The starting design was a 78-residue helical minibinder set against a UPF0033 domain-containing protein from Eggerthellaceae. The structures and binding effects described here all come from computation, and none was measured.

Target sequence: MVTVDAKGLFCPEPLMMTQDALKKNPGEQVVVEVDSATPRDNILRLARRKKLNATVDEKDGVFTIAIG

Starting binder sequence: MSELMRIKMEVARYWFAITYLARSFRAERRLYKEAIRRLRGLVRKYAGSPNPEIRRFLRRSLDFAEELYRERFGPLNQ

The binder's first helix lay along a target loop, with Met5 and Met9 against the target's Phe10, and Trp15 against its Cys11, Pro12 and Leu15. Further along that helix, Thr19 and Tyr20 hydrogen-bonded to the target's Asn42 and Asp41. The third helix placed Phe64 on a largely nonpolar target patch, with charged residues nearby, and the second helix contributed Glu28. This design was the initial template, the best design so far on which each variant was built.

The call for S61L was that predicted binding stayed flat. Ser61, in the third helix, had only grazed the target's Pro12 and Met16, whereas leucine rested against Pro12. However, the binder's Trp15 lost touch with Leu15, Phe64 with Pro12, and Glu67 with Gln19, so the new packing may have been offset nearby.

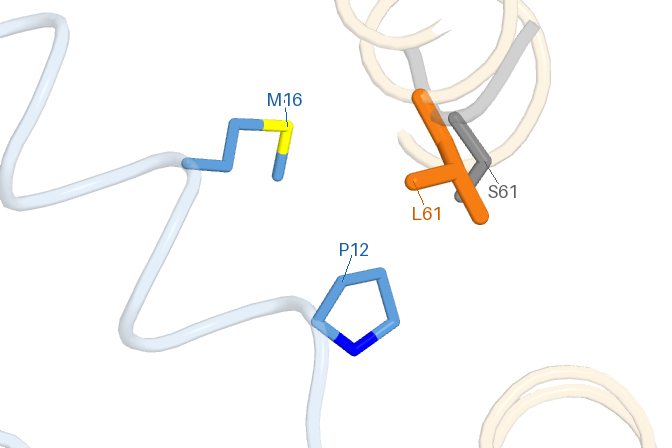
S61L beside the target's Pro12 and Met16, with the old side chain in gray, the new one in orange and target residues in blue. Here and below, any dashes link polar atoms that lie close in one sampled model; the description keeps to bonds found in a majority of the models.

Predicted affinity for the F64R variant dropped sharply. Phe64 had covered the target's Pro12, Leu15, Met16 and Gln19, and with arginine there, no reliable binding arrangement emerged. A flexible, charged side chain is probably a poor replacement for an aromatic ring on such a greasy surface.

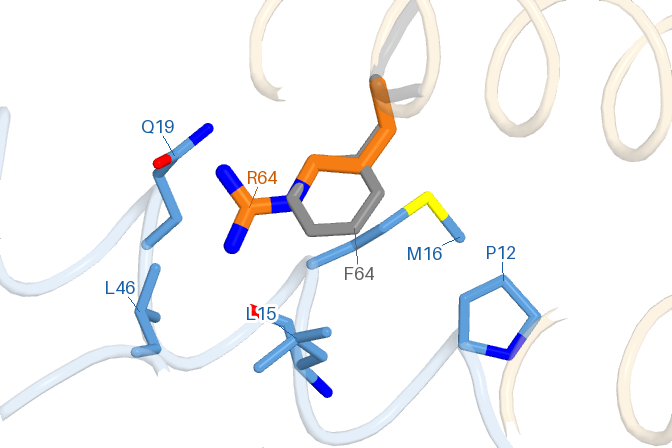
F64R laid onto the template's pose, with the target's Pro12, Leu15, Met16, Gln19 and Leu46.

The W15F variant was a worse predicted binder than the template. Tryptophan had spanned the target's Cys11, Pro12 and Leu15, but phenylalanine reached only Pro12. The smaller ring presumably filled this site less completely.

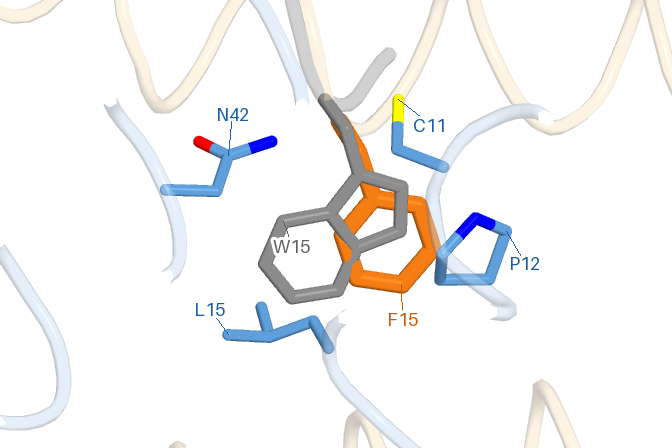
W15F with the target's Cys11, Pro12, Leu15 and Asn42.

With R72M in place, the binder roughly matched the template in the models. Arg72, in the third helix, had leaned on the target's Arg49, bringing like charges together. Methionine kept the packing without the charge, while the binder's Glu67 lost its hydrogen bond to Gln19. Any relief from repulsion was apparently small or cancelled out.

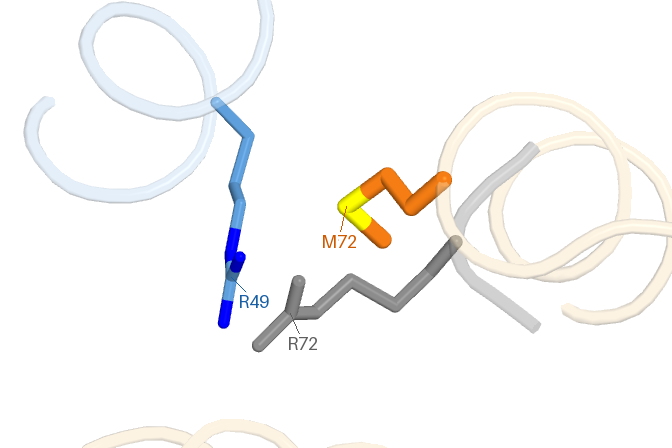
R72M next to the target's Arg49.

In summary, E28P was a predicted setback. Glu28 had formed salt bridges with the target's Arg45 and Arg49, whereas proline made no lasting contact and the binder shifted. Its Phe25 moved onto the target's Leu15, Arg45 and Leu46, but Trp15 left Leu15, Thr19 lost its hydrogen bond to Asn42, and Tyr20 left Thr38. Proline lacks the backbone NH that helices rely on, so distortion of the second helix may have been the cause.

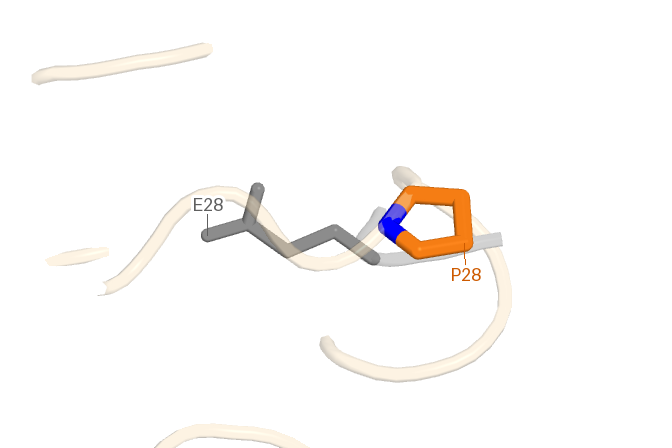
E28P with the old binder laid onto the new pose, and no target residue close enough to be drawn.

The complex bearing A12L was likely looser than the template's. The binder's Ala12, in the first helix, had sat just within reach of the target's Phe10 and Cys11. Leucine pressed against Cys11, and the binder's Glu71 gained a hydrogen bond to Gln19. These gains do not explain the decline, though a bulky nonpolar group may fit poorly against the loop.

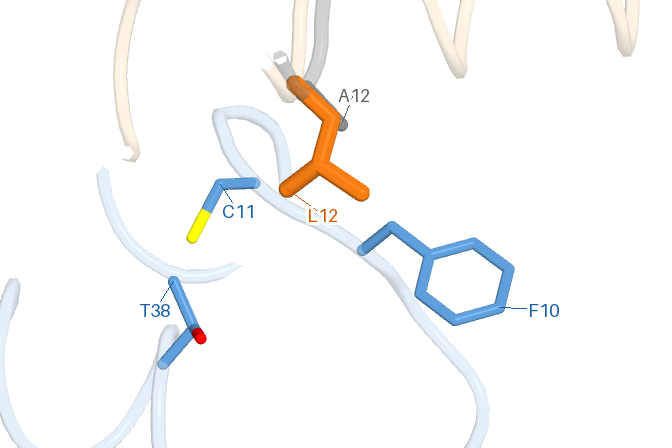
A12L among the target's Phe10, Cys11 and Thr38.

For R72Q, the computed verdict was little change in binding. Glutamine still lay against the target's Arg49 and replaced the like-charge pairing with a hydrogen bond, while the binder's Glu28 lost its salt bridge to that arginine. As with methionine, removing the charge brought no net benefit.

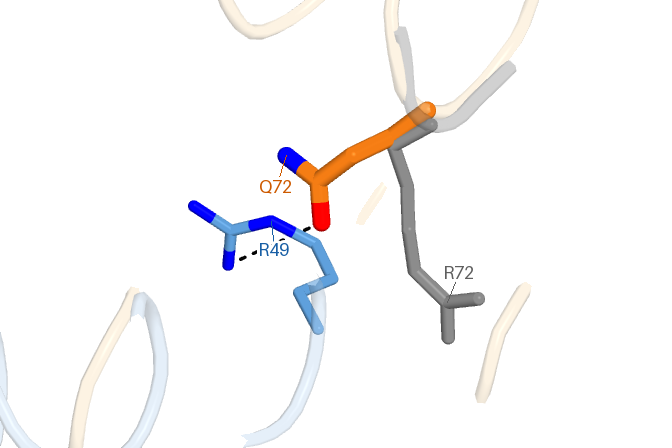
R72Q next to the target's Arg49.

Predicted affinity went down for E67P. Glu67 had hydrogen-bonded to the target's Gln19 and paired with Lys23, and proline held neither. The binder's Glu28 also lost its salt bridge to Arg45, and Arg72 came off Arg49. Because proline probably disturbed the third helix too, the value of the glutamate itself remained unclear.

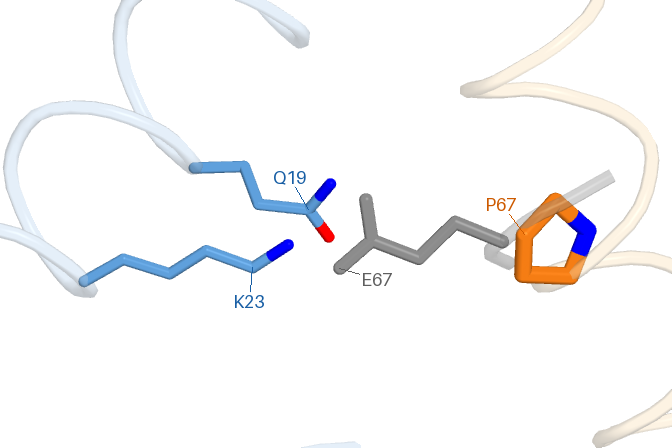
E67P near the target's Gln19 and Lys23.

The K8R variant was expected to bind the target less well than the template. Lysine and arginine each formed a salt bridge from the first helix to the target's Glu13, so the contacts offered no explanation.

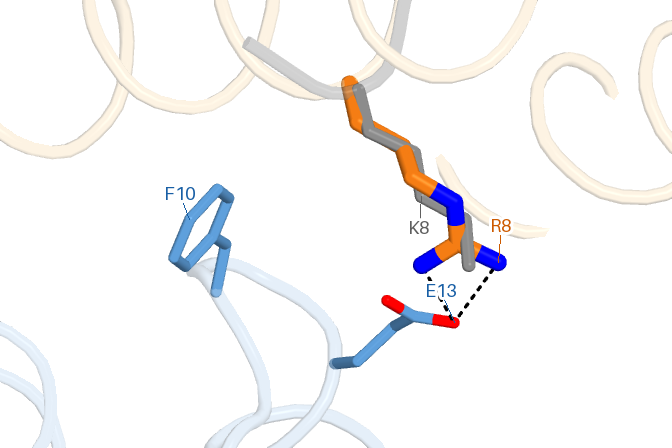
K8R with the target's Phe10 and Glu13.

With T19H in place, the binder underperformed the template in the predictions. Histidine kept threonine's hydrogen bond and packing with the target's Asn42 and also touched Arg45. Yet the binder's Trp15 lost contact with Leu15, and Tyr20 no longer lay against Asp41. The rigid ring may have nudged its neighbors out of position.

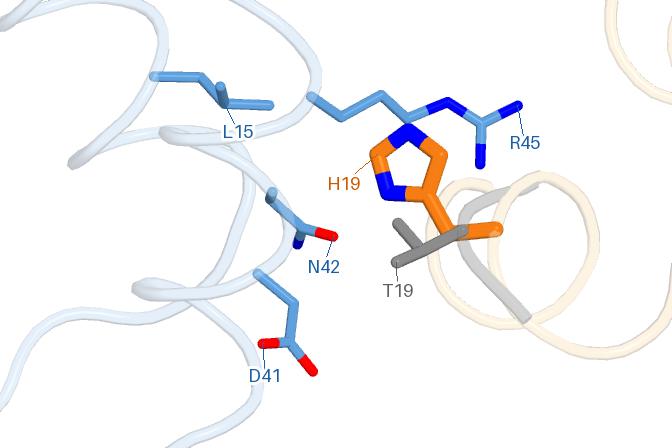
T19H among the target's Leu15, Asp41, Asn42 and Arg45.

A12D amounted to a predicted improvement. Where alanine had merely brushed the loop, aspartate packed against the target's Phe10 and hydrogen-bonded to the backbone of Cys11. A short carboxylate is well suited to accepting a bond from an exposed backbone NH, which leucine could not have done. This variant became the template.

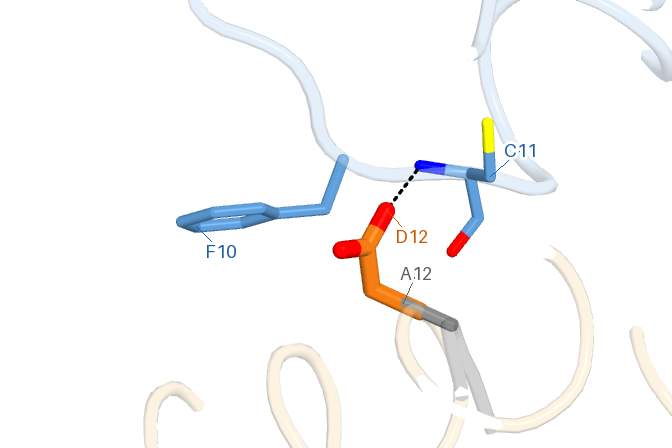
A12D beside the target's Phe10 and Cys11.

The complex with T19E added was likely about as tight as the new template's. Glutamate retained the hydrogen bond to the target's Asn42, traded packing on that residue for packing on Asp41, and engaged Arg45 through a salt bridge and a backbone hydrogen bond. The cost of bringing a charge near Asp41 may have balanced those gains. Thr19 stayed.

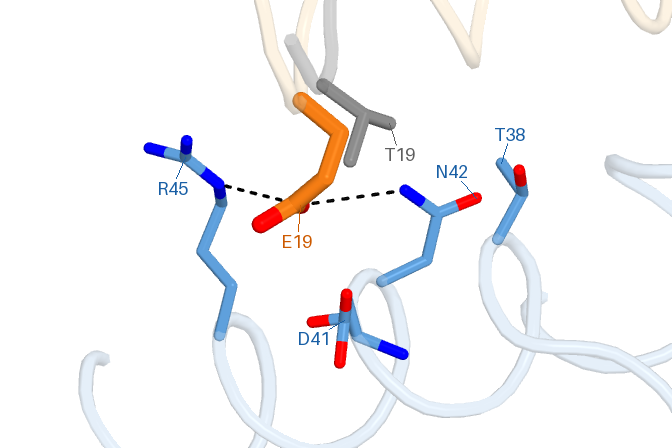
T19E among the target's Thr38, Asp41, Asn42 and Arg45.

The call for E28L was that predicted binding went up. Leucine gave up the salt bridges to the target's Arg45 and Arg49 and only skimmed Arg45, while the binder's Thr19 gained packing against Thr38. The direct contacts do not account for the gain, but leucine favors helices and may have helped the binder settle. The salt bridges were dispensable, which supports reading the earlier proline result as a backbone problem. The template now carried both A12D and E28L.

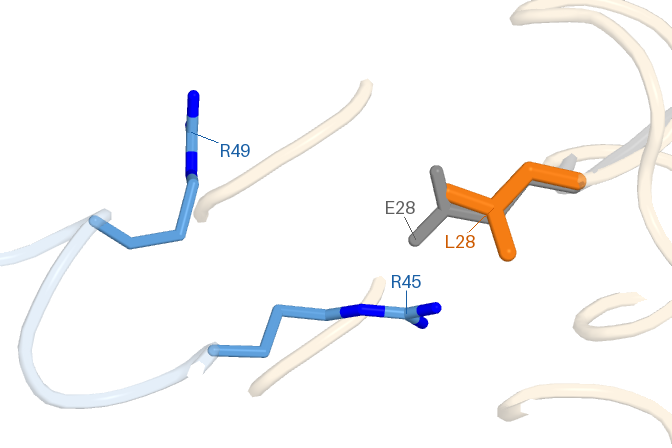
E28L near the target's Arg45 and Arg49.

Predicted affinity for the S61D variant fell steeply. Aspartate sat against the target's Pro12, which serine had hardly touched, and the binder's Trp15 lost contact with Leu15. Leucine had done both of those things without a net penalty, so the likelier problem was a charge stranded on a nonpolar surface.

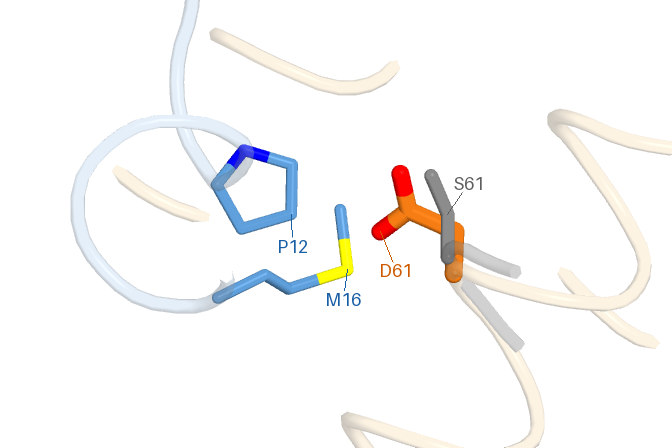
S61D beside the target's Pro12 and Met16.

The D12N variant was modelled as a weaker binder than the template. Asparagine preserved the packing on the target's Phe10 and the hydrogen bond to the Cys11 backbone, although the binder's Thr19 slipped off Thr38. Since the two side chains are nearly the same shape, aspartate's charge probably mattered, perhaps by strengthening that bond.

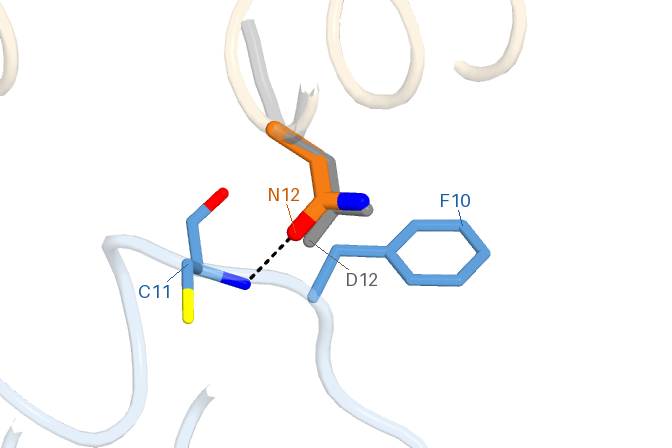
D12N beside the target's Phe10 and Cys11.

With W15F placed in the template carrying A12D and E28L, the binder fell far short of that template in the predictions. Phenylalanine held the target's Cys11 and Pro12 this time but again missed Leu15. The binder's Phe57 gained contact with Pro12, while Thr19 lost Thr38. In both backgrounds, the site appeared to need tryptophan's larger surface.

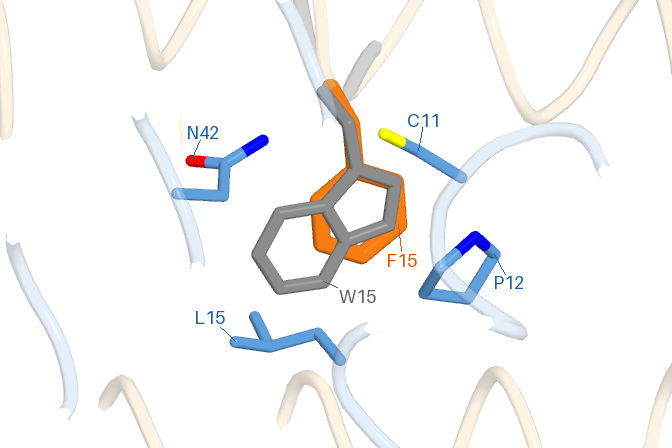
W15F in the updated template, with the target's Cys11, Pro12, Leu15 and Asn42.

The best design overall was the starting binder with A12D and E28L. It was predicted to bind better than the start, with a confidently modelled interface.

Final binder sequence: MSELMRIKMEVDRYWFAITYLARSFRALRRLYKEAIRRLRGLVRKYAGSPNPEIRRFLRRSLDFAEELYRERFGPLNQ

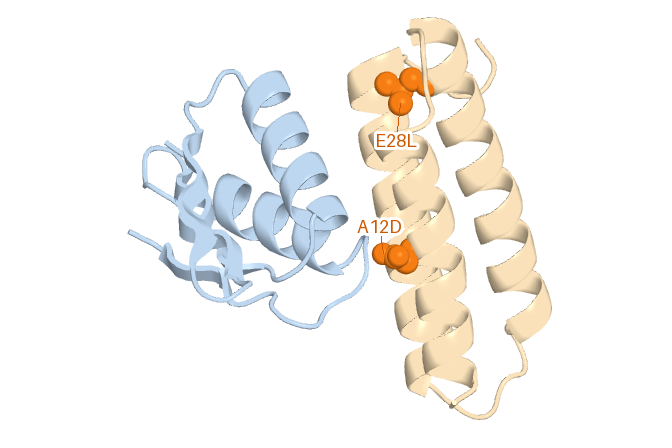
The whole final complex, with the target in pale blue, the binder in pale orange and the side chains that differ from the start as orange spheres.

Against this target, the predictions favor large aromatic side chains over the patch around its Pro12, Leu15 and Met16, supplied by the binder's Trp15 and Phe64. Beside them, binder position 61 did equally well with serine or leucine. At the target's Phe10 and Cys11 loop, the models prefer a short, negatively charged hydrogen-bond acceptor at binder position 12, where aspartate beat both alanine and asparagine.

Around that core, the predictions favor lysine over arginine at binder position 8, facing the target's Glu13, and threonine or glutamate over histidine at position 19, facing its Asn42. The target's Arg45 and Arg49 did not demand charge matching, since leucine beat glutamate at binder position 28 and position 72 tolerated arginine, methionine and glutamine alike. The binder's Met5, Met9, Tyr20 and Arg60 also made contacts but were never varied. The changes to avoid, by these predictions, are charges on the nonpolar patch, as at positions 61 and 64, a smaller ring at 15, nonpolar bulk at 12, and proline in the helices that meet the target.